Mutating a minibinder against a DUF234-linked ATPase

The surface covered by this 72-residue minibinder ran from a target helix bearing tryptophan and leucines, across an exposed strand, to a patch rich in acidic side chains. The target was a protein from Eubacteriales annotated as an archaeal ATPase fused to a C-terminal DUF234 domain, and the sequence used may be just one domain of it. Nothing here was measured, and every structure and binding effect was a computational prediction.

Target sequence: MGQIFEDICMQYLWKLLLTGKSPVDFVDLGRWWGNDPTTRSQTEIDIMGEQDKKTALFGECKWKNDLVDIDVLETLTHRSKLFHYEKVHLFLFSKTGFTQSCIENSKKLGNISLVTYADIVKELETN

Starting binder: SEEERIEAARRLLYFIIGRRAEQSRERARQNPGAGFEVVPMPIEIIEGNEDQLPALAERLGAIFEREEEEEQ

Predicted structure:
């Protein structure tokens, strides 16, 4: 289900882009993998979309019953800093939702979108 | 006509997105151990929202032209 959920999240992002609702006008979208020099280990980014050399988005998809907590946001933030974009927007996708801590910190940062599967379904059904 | 405008926008979007996907693959080949798998826009999203294609093509076209100018 995880790969299927990632594909659904990417459909959602394409829909946002096409309908003018995306915070980043990305021109490609996909999956990234590579080495993290700070941990010297292989890592992955579920979703990466680049607008240009200065602006990009990054996404993490969690298909599980537990609420997504701030540790997931912190990990995605770290991975986004492996790239040197000037402006970054982060997406967290969750099956069920997010903890209050995750929500509050995301609001403070201002460049974070927290999206549930229900939000995705609602958007994909809107025409 | 509106159909002609939509078709022109579709062609421009395929060109822009295809060029950026090729650039991404070239970057991946230059960094062994790293890679990027492109996930294209699903046809189902396009077919439901064809009237939005001209506006999208204008936005992405402006970005593409700006990037080309900065490379000169």
């Amino acid at each position: 289900m995880g790969q299927i959920f990632e594909d659904i999240c990417m459909q959602y992002l394409w829909k946002l882009l096409l309908t003018g609702k995306s915070p980043v006008d990305f021109v490609d979208l996909g999956r990234w993998w590579g080495n993290d020099p700070t941990t010297r280990s292989q890592t992955e980014i579920d979703i990466m979309g680049e607008q240009d050399k200065k602006t990009a988005l990054f996404g993490e998809c969690k298909w599980k019953n537990d609420l997504v907590d701030i540790d997931v946001l912190e990990t995605l933030t770290h991975r986004s800093k492996l790239f040197h974009y000037e402006k970054v927007h982060l997406f967290l996708f969750s099956k069920t939702g997010f903890t209050q801590s995750c929500i509050e910190n995301s609001k403070k940062l201002g460049n974070i979108s927290l999206v549930t599967y229900a939000d995705i379904v609602k958007e994909l059904e809107t025409n | 006509s509106e159909e002609e405008r939509i078709e022109a926008a579709r062609r421009l979007l395929y060109f822009i997105i295809g060029r950026r996907a090729e650039q991404s693959r070239e970057r991946a080949r230059q960094n062994p151990g790293a890679g990027f798998e492109v996930v294209p826009m699903p046809i189902e999203i396009i077919e439901g929202n064809e009237d939005q294609l001209p506006a999208l093509a204008e936005r992405l076209g402006a970005i593409f032209e700006r990037e080309e100018e900065e490379e000169q």

At the outset, a short binder strand paired with the target's backbone around Arg31 and Trp33. The loop after it lay over target Trp14, and the binder's two helices reached target Leu18, Asp25, Glu50 and Asp52. Each mutant was made from the best design so far, which we'll call the baseline, and compared with it.

Mutant 1. V39T changed a binder loop valine that rested on target Met10 and Gly30 and hydrogen-bonded through its backbone to Trp14 and Leu29. As a result, predicted affinity was neither gained nor lost. Threonine kept everything but the Gly30 contact, probably because it has nearly valine's shape. The starting design remained the baseline.

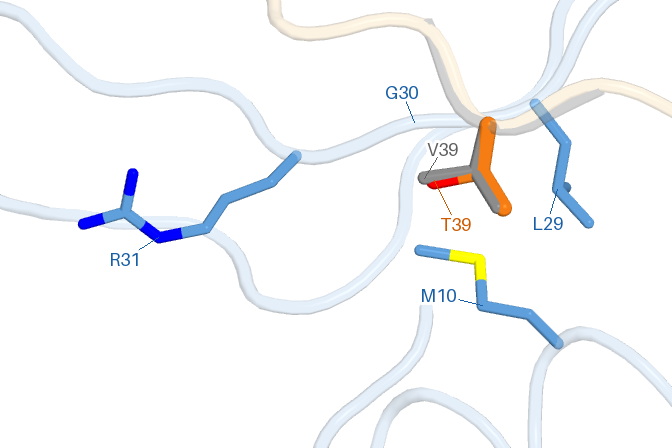
V39T beside target Met10, Leu29, Gly30 and Arg31, with the old side chain gray, the new one orange and target residues blue. Only one of the repeated predictions is pictured each time, with dashes for its possible hydrogen bonds; some don't hold up in repeat predictions, and the text doesn't count them.

Mutant 2. A34Q replaced a loop alanine that only grazed target Trp32, Trp33 and Gly34. Relative to the baseline, it raised predicted affinity. Glutamine lay against Trp32 and hydrogen-bonded to it, suggesting that a longer, polar side chain could use a partner beyond alanine's reach. Elsewhere, binder Ser24 and Pro40 gained hydrogen bonds to target Asp28 and Trp14. This mutant became the baseline.

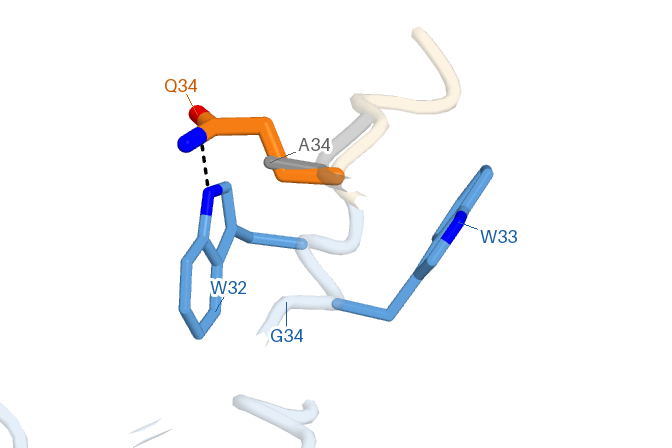
A34Q with target Trp32, Trp33 and Gly34.

Mutant 3. Q34Y put an aromatic ring in place of that glutamine, which had packed against and bonded to target Trp32. The takeaway was that predicted binding deteriorated. Tyrosine still touched Trp32 but made no hydrogen bond, and binder Arg27 lost its salt bridge to target Glu50. Packing alone apparently could not replace the polar contact, and Gln34 stayed.

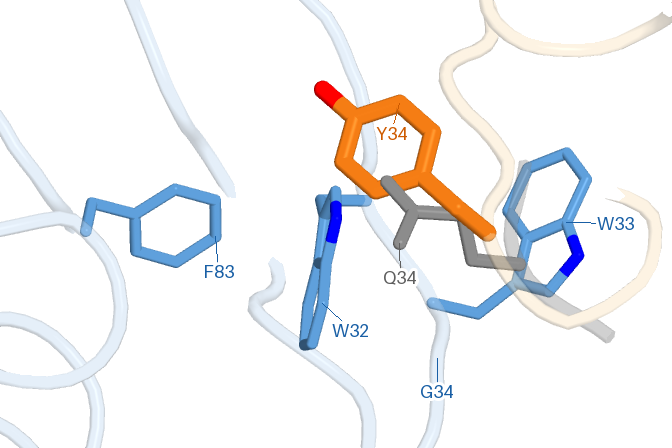
Q34Y with target Trp32, Trp33, Gly34 and Phe83.

Mutant 4. M41V shortened a loop methionine lying on target Trp14. The binder bearing it was predicted to engage the target far less tightly than the baseline. Valine still reached Trp14, but the backbone hydrogen bond from binder Pro40 to that tryptophan disappeared, and contacts around target Leu18 rearranged. A stiff, branched side chain may have seated the loop less well than flexible methionine.

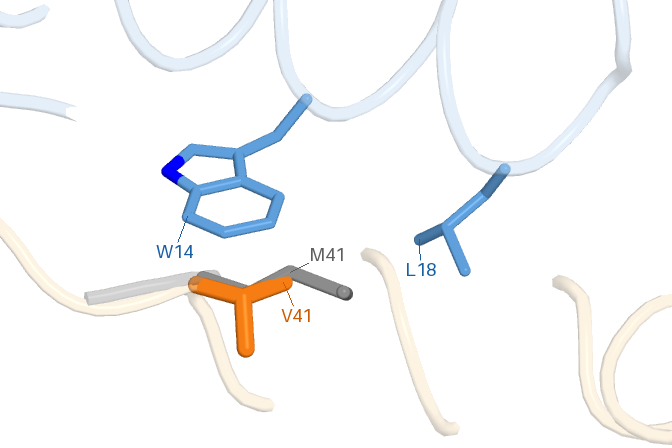
M41V with target Trp14 and Leu18.

Mutant 5. L60V altered a leucine in the binder's second helix that leaned on target Asp25. Predicted affinity afterward stood below the baseline's. Valine met target Val27 instead, so leucine's extra reach may have mattered, as may its greater preference for helices.

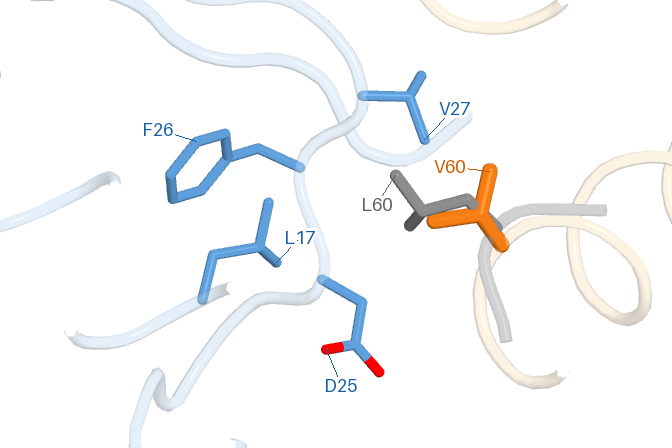
L60V with target Leu17, Asp25, Phe26 and Val27.

Mutant 6. R27H exchanged an arginine in the first helix that formed a salt bridge with target Glu50. In the model, this appeared to leave the binder no better or worse at binding. Histidine found no lasting contact, so the bridge seemed dispensable, perhaps because binder Arg20 also paired with Glu50. The baseline kept Arg27.

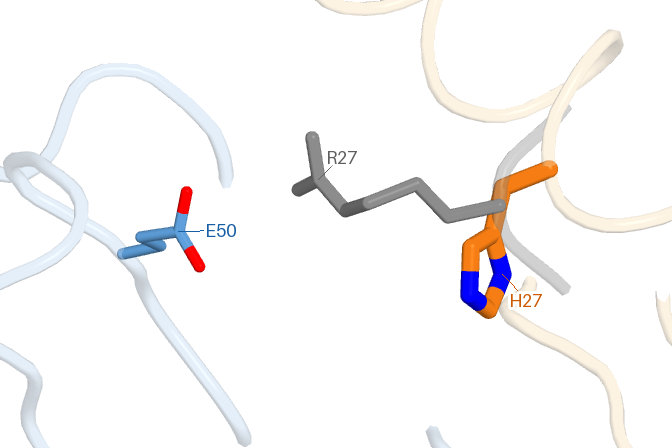
R27H with target Glu50.

Mutant 7. Q34F returned to the glutamine that hydrogen-bonded to target Trp32. As a result of this mutation, predicted affinity was lost. Like tyrosine, phenylalanine lay against Trp32 without bonding to it, which strengthened the inference that glutamine's amide was useful here.

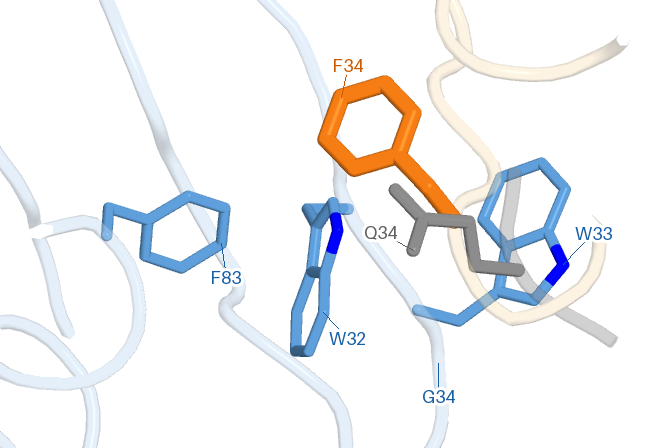
Q34F with target Trp32, Trp33, Gly34 and Phe83.

Mutant 8. G33T added a side chain to a binder loop glycine that brushed target Trp33, Gly34, Asn35 and Gln42. Against the baseline, it lowered predicted affinity. Threonine made only glancing contact, while binder Ser24 lost its hydrogen bond to target Asp28 and binder Glu37 its packing on Arg31. Glycine may have allowed a turn into the strand that threonine resisted.

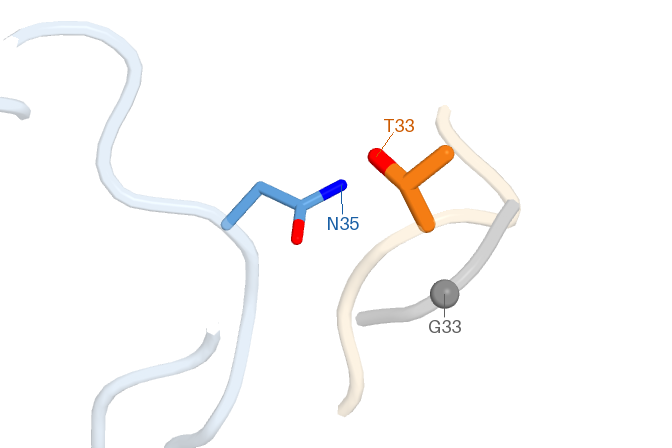
G33T with target Asn35.

Mutant 9. R20E reversed the charge of a first-helix arginine that lay across target Val27 and Asp28, bonded to the backbone of Glu50 and Gln51, and formed a salt bridge with Glu50. Here the takeaway was that predicted binding deteriorated sharply. Glutamate kept only the Val27 packing and brought a negative charge close to Glu50. Repulsion, together with the lost bonds, was the likely cause.

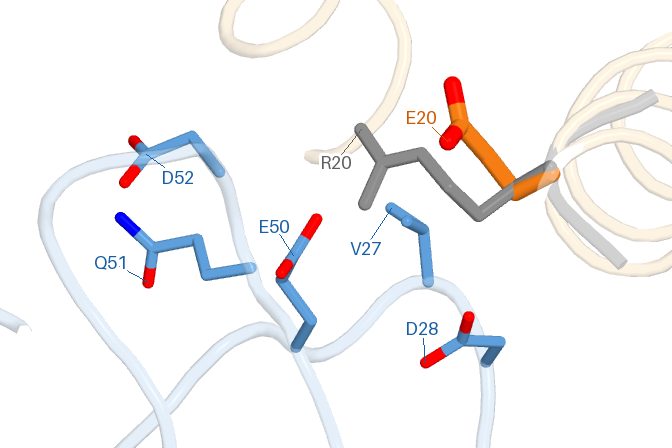
R20E with target Val27, Asp28, Glu50, Gln51 and Asp52.

Mutant 10. L53G removed a second-helix side chain that sat against target Leu18. This binder was expected to hold the target far less tightly than the baseline did. Glycine made no stable contact, and binder Arg20 shifted from target Glu50 to a salt bridge with Asp28. Losing a hydrophobic contact while loosening the helix may have unsettled the wider interface.

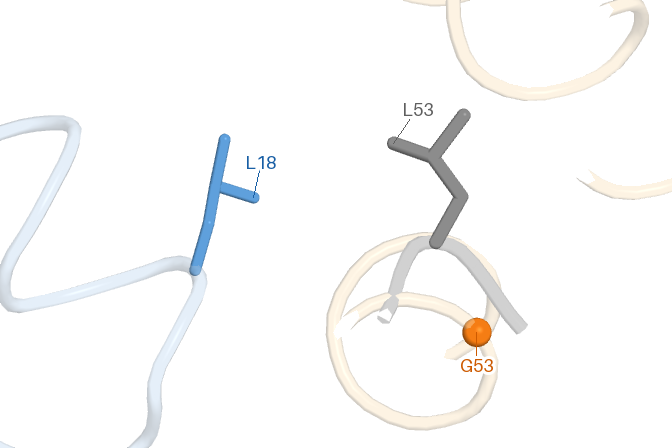
L53G with target Leu18.

Mutant 11. N49V changed a loop asparagine, just before the second helix, that touched target Leu18. Computed affinity then stood far below that of the baseline. Valine contacted both Leu18 and Thr19, yet binder Arg20 lost its bonds to target Glu50 and Gln51. Asparagine often supports turns, so it may have shaped this loop in a way that valine could not.

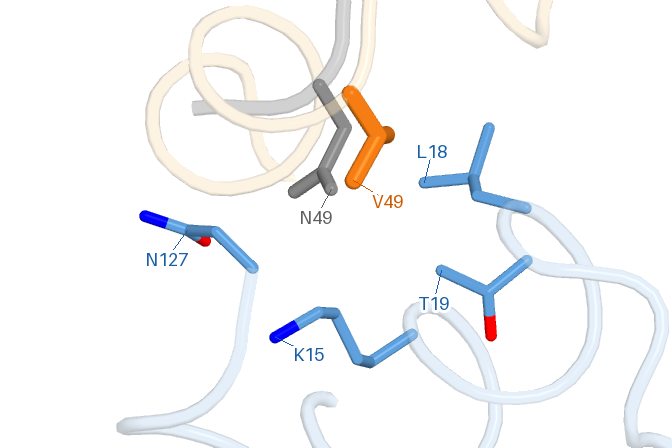
N49V with target Lys15, Leu18, Thr19 and Asn127.

Mutant 12. V38Q replaced a strand valine that scarcely met target Leu29 and Gly30. In the model, the binder came out no better or worse at binding. Glutamine likewise only skimmed the target, which suggested that this side chain contributed little to the interface. The baseline was unchanged.

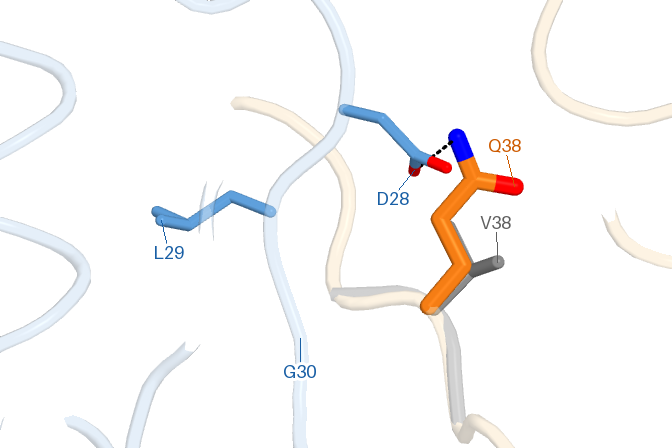
V38Q with target Asp28, Leu29 and Gly30.

Mutant 13. L60S put a small polar residue where leucine had leaned on target Asp25. As a result, some predicted affinity was lost. Serine left Asp25 and hardly reached Val27. Taken with the valine mutant, this pointed to a need for leucine's length or helix preference.

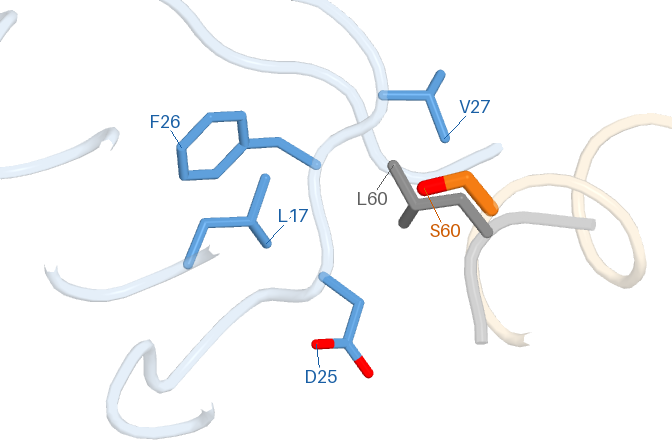
L60S with target Leu17, Asp25, Phe26 and Val27.

Mutant 14. N49Y enlarged the loop asparagine that touched target Leu18. Compared with the baseline, it reduced predicted affinity. Tyrosine spread over target Lys15, Leu18, Thr19 and Asn127, hydrogen-bonding to Lys15 and the backbone of Thr126 and Asn127, but binder Leu53 came off Leu18. As with valine, the new contacts may have come at the cost of the loop's fit.

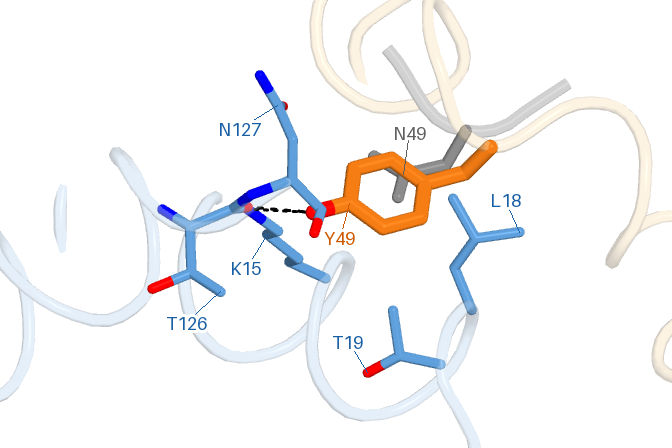
N49Y with target Lys15, Leu18, Thr19, Thr126 and Asn127.

Mutant 15. I63H swapped a second-helix isoleucine that rested on target Gln51. The takeaway was weaker predicted binding. Histidine hydrogen-bonded to target Asp25 and Gln51, but binder Gln34 lost its packing on Trp32, Pro40 its bond to Trp14, and Arg27 its bridge to Glu50. The local gains perhaps shifted the binder at the expense of distant contacts.

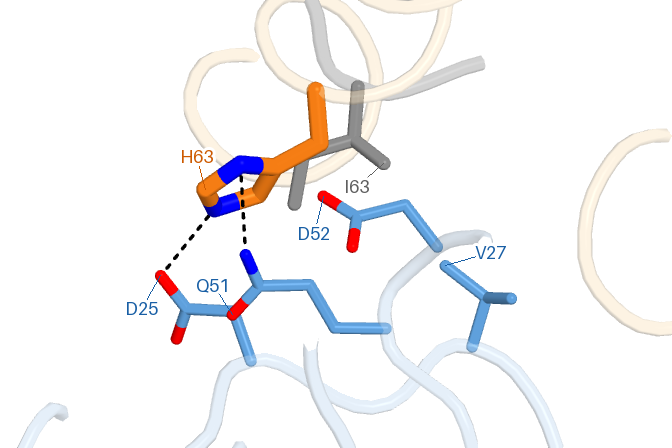
I63H with target Asp25, Val27, Gln51 and Asp52.

Mutant 16. F36N took the ring from a strand phenylalanine that covered target Asp28, Gly30, Arg31, Trp32 and Met48. The binder bearing it was predicted to engage the target about as tightly as the baseline. Asparagine retained only the Trp32 contact, and the contacts did not explain why so much lost packing cost so little. Phe36 stayed.

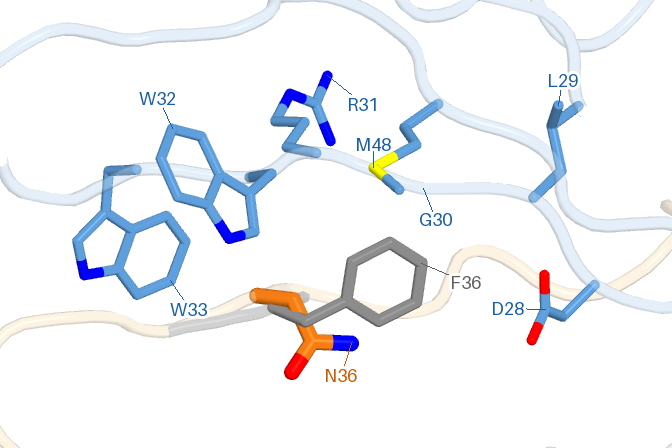
F36N with target Asp28, Leu29, Gly30, Arg31, Trp32, Trp33 and Met48.

Mutant 17. V39T was tried again, now alongside Gln34, at the valine that rested on target Met10 and Gly30 and bonded through its backbone to Trp14 and Leu29. Predicted affinity stood above that of the baseline. Threonine again kept all but the Gly30 contact, and no new contact accounted for the gain. Since the same mutation had been neutral earlier, its effect may have depended on Gln34. This mutant became the baseline.

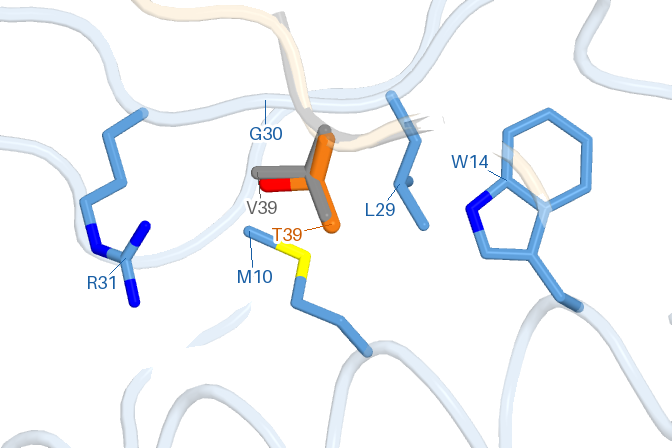
V39T with target Met10, Trp14, Leu29, Gly30 and Arg31.

The best design overall therefore carried A34Q and V39T. Its interface was modelled with confidence, and it was predicted to bind far better than the starting design.

Final binder: SEEERIEAARRLLYFIIGRRAEQSRERARQNPGQGFEVTPMPIEIIEGNEDQLPALAERLGAIFEREEEEEQ

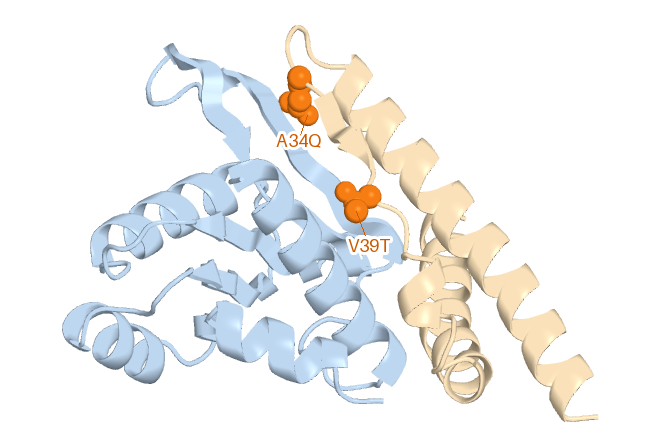
The whole final complex, with the target pale blue, the binder pale orange and the side chains that differ from the start as orange spheres.

So what did this target want from a binder? Along its exposed strand, where binder residues 35, 37 and 39 made backbone hydrogen bonds, the predictions favored glutamine at 34 to bond with target Trp32, glycine at 33, and threonine at 39 once Gln34 was present. On the target's helix, they favored flexible Met41 against Trp14, and hydrophobic Leu53 and compact Asn49 against Leu18. At the acidic patch, they favored a positive Arg20 facing target Glu50, with the nonpolar Leu60 and Ile63 against Asp25 and Gln51. Binder positions 27, 36 and 38 each tolerated the replacement tried.

The predictions argued against a negative charge at 20, aromatic rings at 34, shorter side chains at 41, 53 or 60, and threonine at 33. They also disfavored valine or tyrosine at 49 and histidine at 63, where added local contacts came with losses elsewhere in the interface.